Reading an antibody's interface with a reverse transcriptase-like protein

The starting design is an antibody Fv that sits across a loop and the neighboring helices of its target, a reverse transcriptase-like protein from Nostocaceae, possibly a single domain of it. Every structure and binding outcome here is a computer prediction, with no laboratory measurement behind it.

The target sequence is MHYYSHPGFNHISSSQVTVYCYAISKKNPGWSIAATYNLDRKILATTRQYLGDVPKNIAEYHSIILGLKKSQELNFRNVMLCSNNLRVINQLQGFGEVDDLALMPLYHQVILLLSRFQFYKLEYRSWSEMKVMFSTILDMTEK

The starting design is VH: EVQLQQSGPELVQPGASVKISCKTSGYTFEYSPIHWVKQSHGKSLEWIGGIRPLLRQPSYKQSFKDKATLTVDKSSSTAYMELNSLTSEDSAVYYCATRSHKYWGQGTLVTVSA VL: DILLTQSPAILSVSPGERVSFSCRASQSVSQPRHWFQQRINGSPRLLIEYTKPLSSGIPSRFSGSGSGTDFTLTINSVESEDIADYYCQQGYQGGATFGSGTKLEIK

Predicted complex (target, then binder):
């Protein structure tokens, strides 16, 4: 089973993307990154944002915001969002609490961004599965 | 403080419909999911469905998709569940819960009389 | 759909004993396991999100563990206020499933 296609998702539209989101960890995350792929597994965009010294969950939420905003910019109506942060995925799926006051505005922003898509799917992926999706970004991210 | 206040008990005849309300306060209504759960007397909890108000697309357990209809009213921060074509099998306590099921309403007893 | 099987249906223990509640999923799961307590005439109460107790309002004697298809709720030293039904839950996007429940009795 490949993580790039999902039978239920394909019933809705051919206008879909898969977004892989990650915070690069080097002691404290310095960067949030996202990679956007089409159905043919071709990369459409990579985005990154330097955040400095912030907690990893903050950086993870920012990576999701980057990916969703880029997908909306590219005019896709259907998105599959992939992350290796199970806690964040559970929070966004409605089965994890967001008690941290610093996370709450970011959580609200992600929910608002998701509301602008026709359909969305949230998926956990292990780092080994996601790592290959970032190979170009990881090689190019020096700051 | 997060609170969920459900409408009072219902005694209804078979074939009727009932609409249960769940008025919420103490959190940002539109961003968090509302879940509905059935508990027949002496039995386990059964998830019926859920809705996140901002997204307005409800999800249902397959066995309830023709039984229950979930809606929200954002202006009053209230969620609703309508149960149609009631039978004695629908007699139960119905709960609303929000977020990760951390906060629960007090339950609404529905009794379908023979 | 994922089925959650709880066993046994009834646990009878003495005050102060350590007790464990078993929950088995029909499929291997990567998501956290939730546990709920329901006292007689009460609404369900979330005890465990993930494998750890919630930080506020839940006594430290409650803990969760497990991986794959098997997960466990443990009470280190049972108190009389712990008399209740206990349910496990698995949530996912677009759905959730509750276990069959285990009743805790104190001798």
């Amino acid at each position: 089973m490949h993580y790039y296609s999902h039978p239920g998702f394909n019933h809705i539209s051919s206008s879909q993307v898969t977004v892989y989101c990650y915070a690069i960890s080097k002691k404290n995350p310095g960067w949030s990154i996202a990679a956007t792929y089409n159905l043919d597994r071709k990369i459409l965009a990579t985005t990154r944002q330097y955040l400095g010294d912030v907690p990893k969950n903050i950086a993870e939420y920012h990576s999701i915001i980057l990916g969703l905003k880029k997908s909306q910019e590219l005019n896709f109506r259907n998105v599959m969002l992939c992350s290796n942060n199970l806690r964040v995925i559970n929070q966004l799926q409605g089965f994890g609490e967001v008690d941290d006051l610093a996370l709450m505005p970011l959580y609200h922003q992600v929910i608002l961004l998701l509301s602008r898509f026709q359909f969305y799917k949230l998926e956990y992926r292990s780092w080994s599965e996601m790592k290959v999706m970032f190979s170009t970004i990881l090689d190019m991210t020096e700051k | 403080e997060v609170q969920l206040q459900q409408s009072g008990p219902e005694l209804v005849q078979p074939g009727a419909s009932v609409k249960i309300s769940c008025k919420t306060s103490g959190y940002t209504f539109e961003y968090s999911p509302i879940h509905w759960v059935k508990q027949s007397h002496g039995k386990s909890l059964e998830w019926i469905g859920g809705i996140r108000p901002l997204l307005r697309q409800p999800s249902y357990k397959q066995s309830f998709k023709d039984k229950a209809t979930l809606t929200v009213d954002k202006s009053s921060s209230t969620a609703y569940m309508e149960l149609n074509s009631l039978t004695s099998e629908d007699s139960a306590v119905y709960y609303c819960a929000t977020r990760s099921h951390k906060y629960w309403g007090q339950g609404t007893l529905v009794t379908v009389s023979a | 759909d994922i089925l959650l099987t709880q066993s046994p249906a009834i646990l009878s223990v003495s005050p102060g004993e350590r007790v464990s509640f078993s929950c088995r999923a029909s499929q291997s799961v990567s998501q956290p396991r939730h546990w709920f307590q329901q006292r007689i005439n009460g609404s369900p109460r979330l005890l465990i999100e993930y494998t750890k107790p919630l930080s506020s309002g839940i006594p430290s004697r409650f803990s969760g563990s497990g991986s794959g298809t098997d997960f466990t709720l443990t009470i280190n030293s049972v108190e009389s206020e712990d008399i209740a039904d206990y349910y496990c839950q698995q949530g996912y996007q677009g759905g959730a499933t509750f276990g069959s429940g285990t009743k805790l009795e104190i001798k």

H: marks the binder's heavy chain and L: its light chain, while target residues have no prefix. Numbering runs sequentially along each chain.

H:Tyr31, H:Arg52 and H:Leu54 meet the target helix bearing Tyr107, His108 and Ile111. Both chains surround Phe95 in the target's loop, and H:Arg99 forms salt bridges with Glu97 and Asp99. The starting design is the current lead until a candidate beats it.

Would the candidate with H:Tyr31Phe and L:Ser30Gly bind better or worse than the current lead? Neither; the prediction is about the same. H:Phe31 keeps the packing on His108 and Ile111 and the backbone hydrogen bond to Tyr107, suggesting that the tyrosine hydroxyl is dispensable. L:Ser30 only grazes Leu86 and Tyr124, so glycine has little to lose.

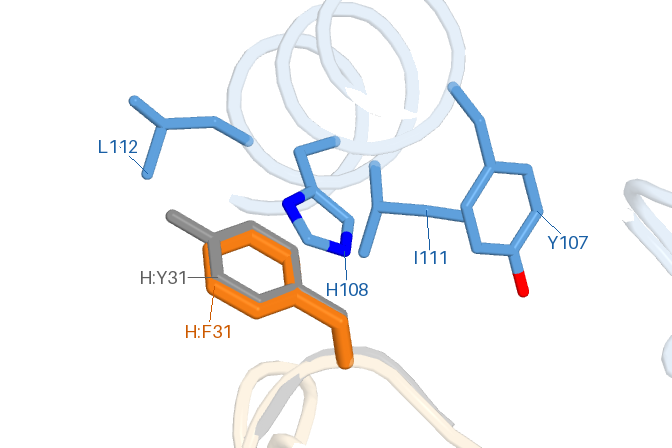
H:Tyr31Phe beside Tyr107, His108, Ile111 and Leu112, with the old side chain gray, the new one orange and target residues blue. Each close-up shows one of several predicted models, with close polar atoms joined by dashes; the text follows the consensus of the predictions, so the two can differ.

Would you expect L:Ser30Thr to loosen the binder's hold? No, the predicted hold is essentially unchanged. Threonine adds a methyl group but, like serine, only brushes Leu86 and Tyr124. This edge position seems indifferent among small residues.

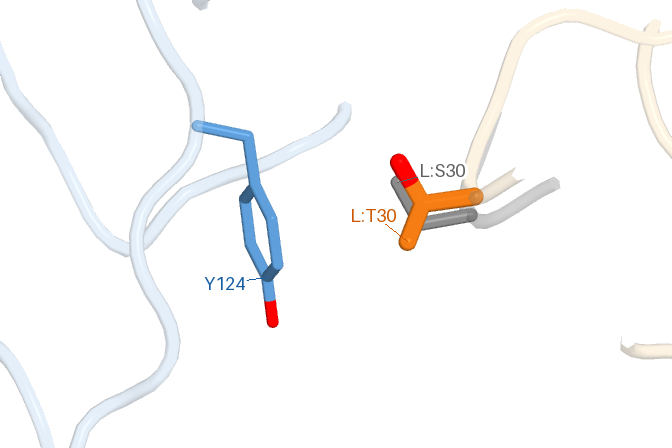
L:Ser30Thr beside Tyr124.

Is binding better after H:Leu54Tyr, H:Arg99Asp and H:Lys102Arg, or not? Not. It is predicted to be far worse. In CDR-H2, H:Leu54 rests on Ile111, Leu112 and Ser115, whereas the bulkier tyrosine keeps only Leu112. In CDR-H3, H:Asp99 loses arginine's salt bridges and its hydrogen bond to the Val98 backbone, and puts a negative charge near an acidic loop. H:Arg102 gains a salt bridge to Glu97, which does not rescue the candidate. Poorer packing and charge repulsion are both plausible causes.

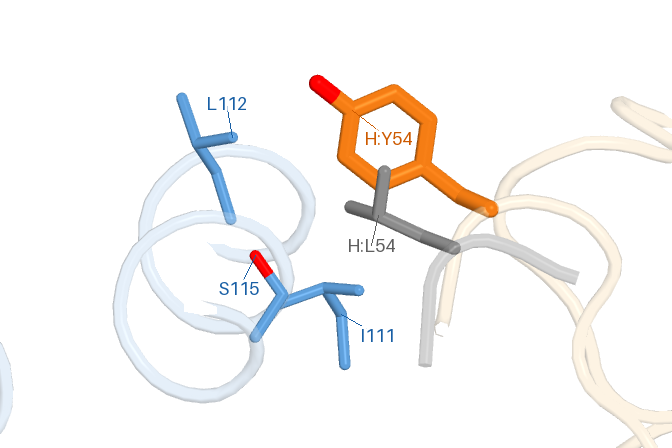
H:Leu54Tyr beside Ile111, Leu112 and Ser115.

Would the L:Tyr50Asp candidate bind better or worse than the current lead? Neither; it is computed to bind about as well. The CDR-L2 tyrosine lies against Arg87 and Asn90, while aspartate hardly reaches Asn90. Elsewhere, H:His35 gains a hydrogen bond to the Gly94 backbone and H:Leu55 adds packing on Ile111 and Leu114, while L:Gln93 loses its bond to the Tyr120 backbone. Either the ring contributes little or these shifts offset its loss.

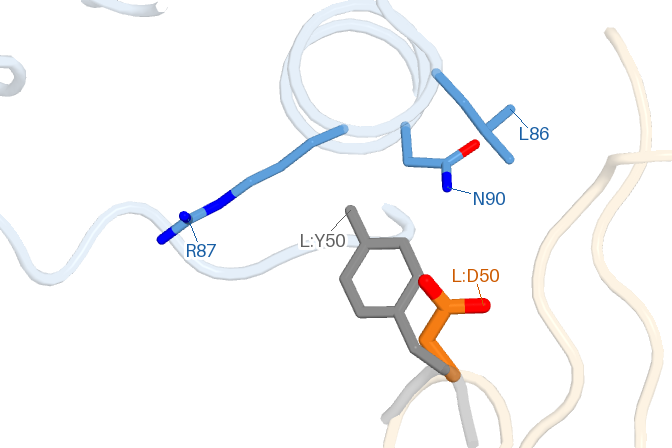
L:Tyr50Asp beside Leu86, Arg87 and Asn90.

Would you expect H:Thr28Tyr, H:Leu55Tyr and L:Pro32Lys to loosen the hold? Yes, the modelled hold loosens. The binder shifts its pose: H:Tyr28 meets Met104 instead of His108, and H:Tyr55 meets Ile111 and Leu112 instead of Ser115 and Tyr120. L:Lys32 adds hydrogen bonds to Asn90 and Gln93, but H:Tyr31 slips off Ile111, and H:Leu54 off Leu112 and Ser115. The larger side chains may together disturb the fit along the helix.

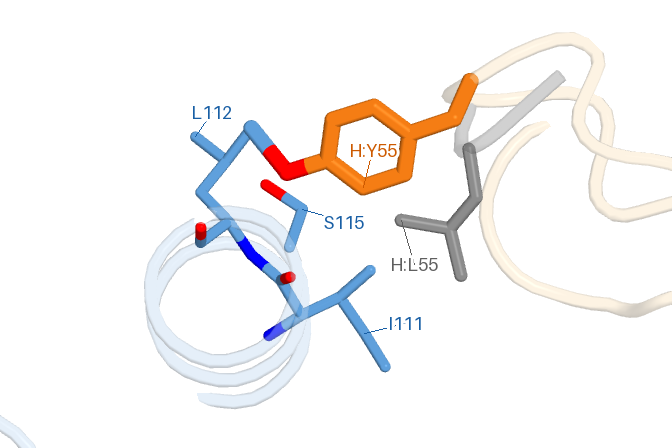
H:Leu55Tyr beside Ile111, Leu112 and Ser115, with the old binder laid onto the new pose.

Is binding better after H:Arg99Lys, H:Ser100Asn and L:His34Val, or not? Not better; the prediction stays about level. H:Lys99 and L:Val34 make no lasting contact, giving up arginine's salt bridges and histidine's hydrogen bond to the Phe95 backbone. H:Asn100 still covers Phe95, Gly96 and Glu97, but without serine's hydrogen bonds. These polar links may be worth less than they appear, or new packing by H:Trp47 on Phe95 and H:Leu55 on Ile111 may compensate.

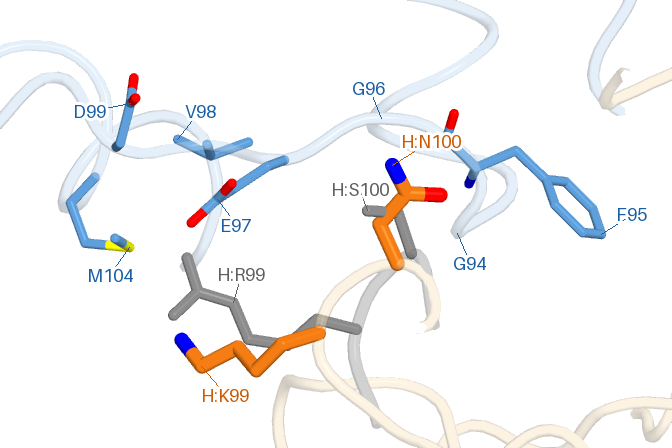
H:Ser100Asn and H:Arg99Lys beside the target's Gly94 to Asp99 stretch and Met104.

Would the H:Pro33Tyr candidate bind better or worse than the current lead? Better, by prediction, and it becomes the current lead. Both proline and tyrosine pack on Gly94 from CDR-H1. Glycine leaves its backbone exposed, so a broad ring may cover it more fully. H:His35 gains a hydrogen bond to that backbone and H:Leu55 reaches Ile111 and Leu114, while H:Tyr31 loses its bond to Tyr107. The same gains appeared with L:Tyr50Asp without benefit, so the contacts do not fully explain this result.

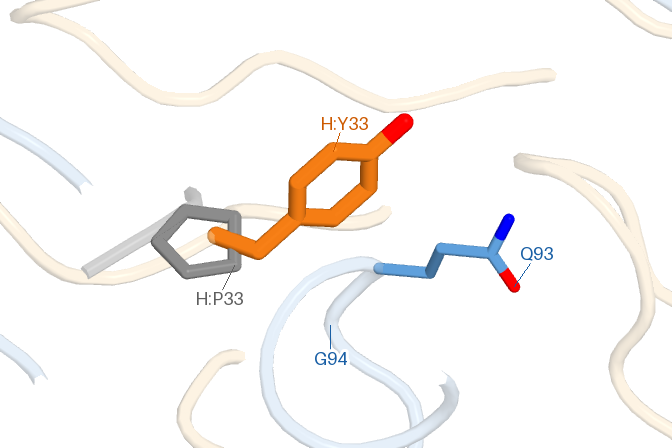
H:Pro33Tyr beside Gln93 and Gly94.

Would you expect L:Pro32Ile to loosen the hold? Yes, the predicted hold is weaker. In the current lead this CDR-L1 proline packs on Leu86 and Asn90. Isoleucine keeps only Asn90, and L:Tyr50 loses contact with Gly96. Proline's rigid ring may set the shape of the binder's loop, which would also fit the poor result of the candidate containing L:Pro32Lys.

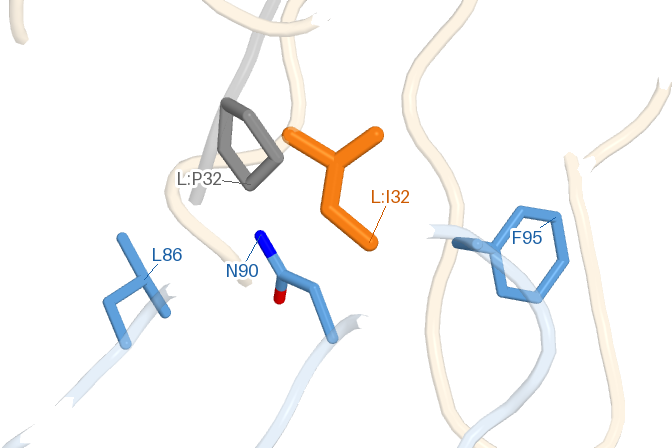
L:Pro32Ile beside Leu86, Asn90 and Phe95.

Is binding better after H:Tyr31Phe and L:Gly95Tyr, or not? Better, yes, as modelled, and both changes join the current lead. H:Phe31 adds Leu112 to its packing on His108 and Ile111, a largely nonpolar surface that suits phenylalanine. L:Tyr95 in CDR-L3 only skims Phe95, as glycine did. L:Gln93 gains a hydrogen bond to the Tyr124 backbone, while L:Tyr50 leaves Arg87 and Gly96. H:Tyr31Phe brought no gain in its earlier pairing, but the background now differs, so neither change can take sole credit.

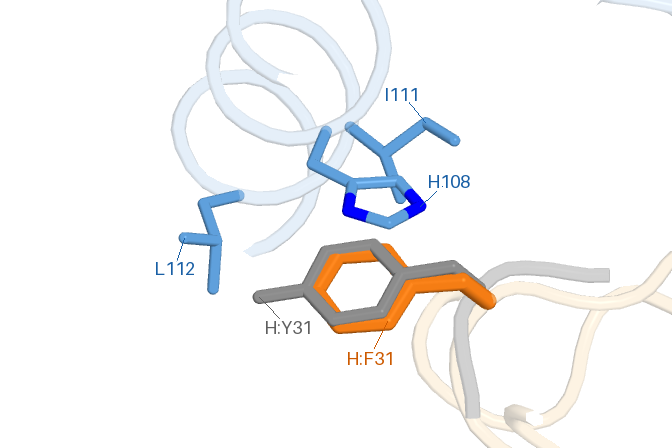
H:Tyr31Phe beside His108, Ile111 and Leu112.

Would the H:Pro58Ile candidate bind better or worse than the current lead? Worse, the prediction says. The CDR-H2 proline has no persistent target contact, and isoleucine gains a backbone hydrogen bond with Ser5. However, H:Trp47 comes off Phe95, and H:Arg52 and L:Gln93 lose their bonds to the backbones of Gln91 and Tyr124. The proline probably helps indirectly, by holding its surroundings in shape.

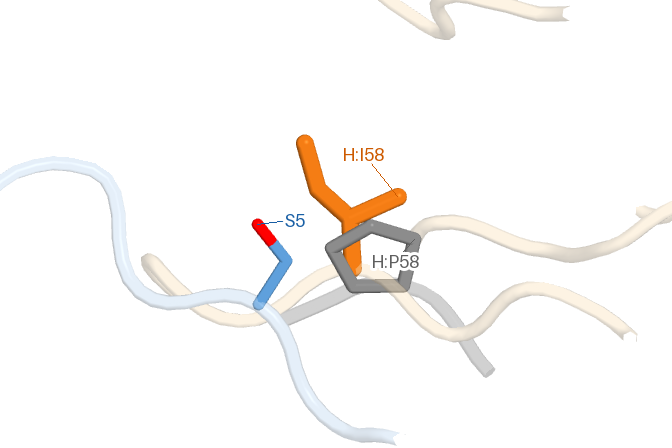
H:Pro58Ile beside Ser5.

Would you expect L:Tyr92Phe and L:Gly94Leu to loosen the hold? Yes, it is computed to loosen. L:Phe92 just grazes Gln93, where tyrosine had no stable contact. L:Leu94 keeps glycine's backbone hydrogen bond to Gln93 and adds packing there, and L:Tyr50 regains Arg87. These gains do not explain the decline. CDR-L3 may need glycine's backbone freedom or the tyrosine hydroxyl for its own structure.

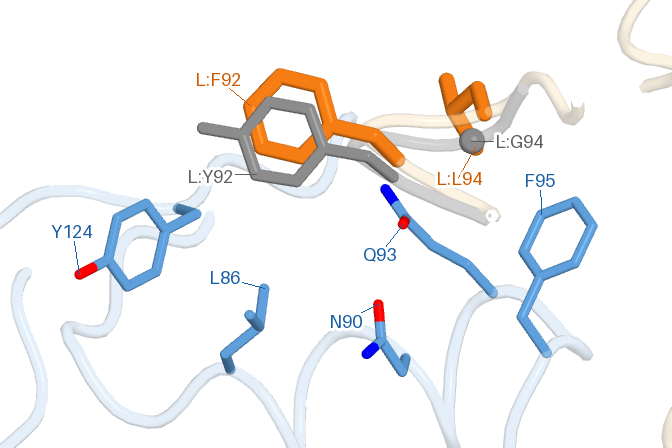
L:Gly94Leu and L:Tyr92Phe beside Leu86, Asn90, Gln93, Phe95 and Tyr124.

Is binding better after H:Arg99Tyr and L:Ser30Asp, or not? Not better; predicted binding hardly moves. H:Tyr99 loses the salt bridge and only brushes Glu97, which now lies near the like charge of L:Glu49. H:Ser100 and L:Gln93 lose bonds to the Gly96 and Tyr124 backbones, and L:Asp30 remains peripheral. Again the arginine seems replaceable, perhaps because water competes for its salt bridge.

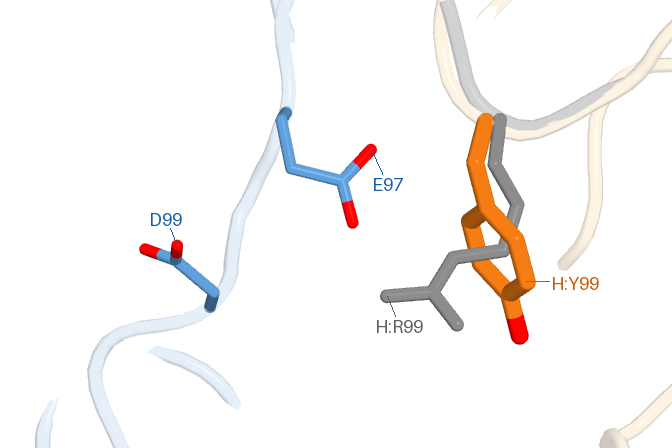
H:Arg99Tyr beside Glu97 and Asp99.

Would the candidate with H:Leu55Ile and H:Arg99Met bind better or worse than the current lead? Worse, as computed. H:Leu55 spans Ile111, Leu114, Ser115 and Tyr120, but isoleucine, which branches closer to the backbone, keeps only Ser115 and Tyr120. H:Met99 loses Glu97, and H:His35 and H:Trp47 let go of Gly94 and Phe95. Since candidates with lysine or tyrosine at H:99 held level, the lost leucine packing is the likelier cause, though it is not tested alone.

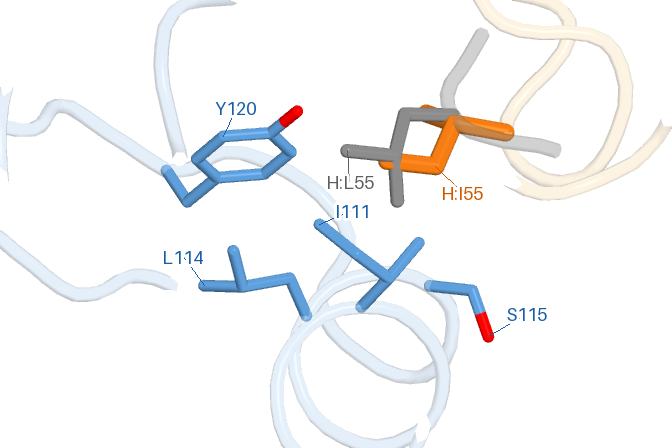
H:Leu55Ile beside Ile111, Leu114, Ser115 and Tyr120.

Would you expect H:Glu30Met, H:Ser32Tyr and L:Gly91Thr to loosen the hold? No, the predicted hold tightens, and this candidate becomes the current lead. None of the old residues has a lasting target contact. H:Tyr32 now packs on Tyr107 and hydrogen-bonds to His108, a pairing suited to a ring with a polar tip, while L:Thr91 packs on Phe95. H:Met30 stays clear of the target, and H:Phe31 recovers the backbone bond to Tyr107. Filling unused space probably helps, but each change's share is unknown.

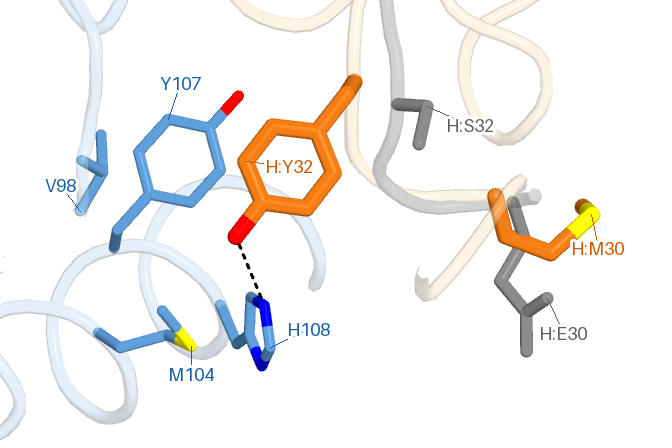
H:Ser32Tyr and H:Glu30Met beside Val98, Met104, Tyr107 and His108.

Is binding better after H:Ser59Ile, H:Tyr103Leu and L:Tyr95Asn, or not? Not. The prediction is worse. H:Ile59 lacks the hydroxyl with which serine bonds to Tyr4, and L:Asn95 gives up the packing that tyrosine makes on Met1 in the current lead. Neither residue at H:103 holds a target contact. L:Ser30 also leaves Tyr124, and L:Gln31 loses its bond to Gln93. Losing the target's N-terminal segment may matter, though the causes cannot be separated.

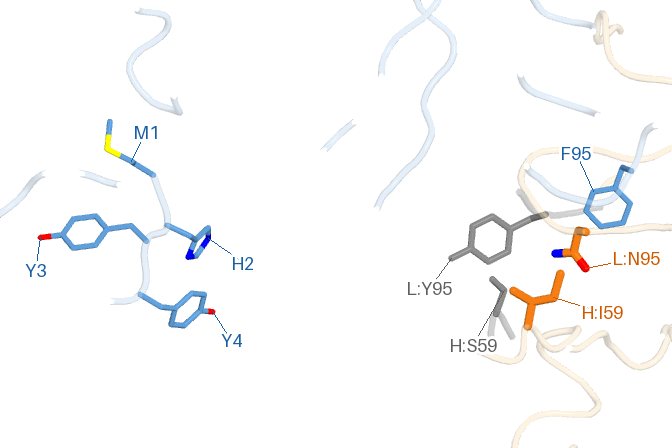
L:Tyr95Asn and H:Ser59Ile beside Met1, His2, Tyr3, Tyr4 and Phe95.

The best design overall carries H:Glu30Met, H:Tyr31Phe, H:Ser32Tyr, H:Pro33Tyr, L:Gly91Thr and L:Gly95Tyr. It is predicted to bind far better than the starting design, with a confidently modelled interface.

Its sequence is VH: EVQLQQSGPELVQPGASVKISCKTSGYTFMFYYIHWVKQSHGKSLEWIGGIRPLLRQPSYKQSFKDKATLTVDKSSSTAYMELNSLTSEDSAVYYCATRSHKYWGQGTLVTVSA VL: DILLTQSPAILSVSPGERVSFSCRASQSVSQPRHWFQQRINGSPRLLIEYTKPLSSGIPSRFSGSGSGTDFTLTINSVESEDIADYYCQQTYQGYATFGSGTKLEIK

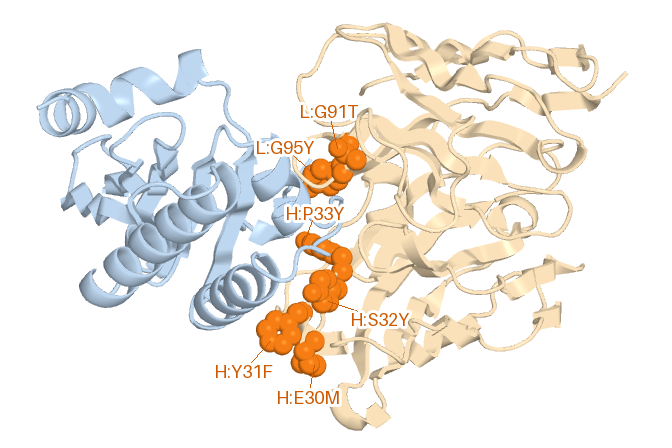
The whole final complex, with the target pale blue, the binder pale orange and the side chains that differ from the start as orange spheres.

For this target, the predictions favor aromatic residues at H:31 and H:32 against the helix from Tyr107 to Leu112, and leucines at H:54 and H:55 against the surface from Ile111 to Tyr120. They favor tyrosine at H:33 over Gly94, the only improvement traced to a single change. The best design also encloses Phe95 with H:His35, H:Trp47, H:Ser100, H:His101, L:Thr91 and L:Ala96, and reaches the N-terminus with a hydroxyl at H:59 and a ring at L:95.

The predictions are more lenient at L:30, L:50 and H:99, although an acid at H:99, near Glu97, is a risk. They argue against replacing the prolines at L:32 and H:58, and, less directly, against swapping the CDR-H2 leucines or altering L:Tyr92 and L:Gly94 together. Added contacts tend to be favored when the existing packing and loop shapes survive.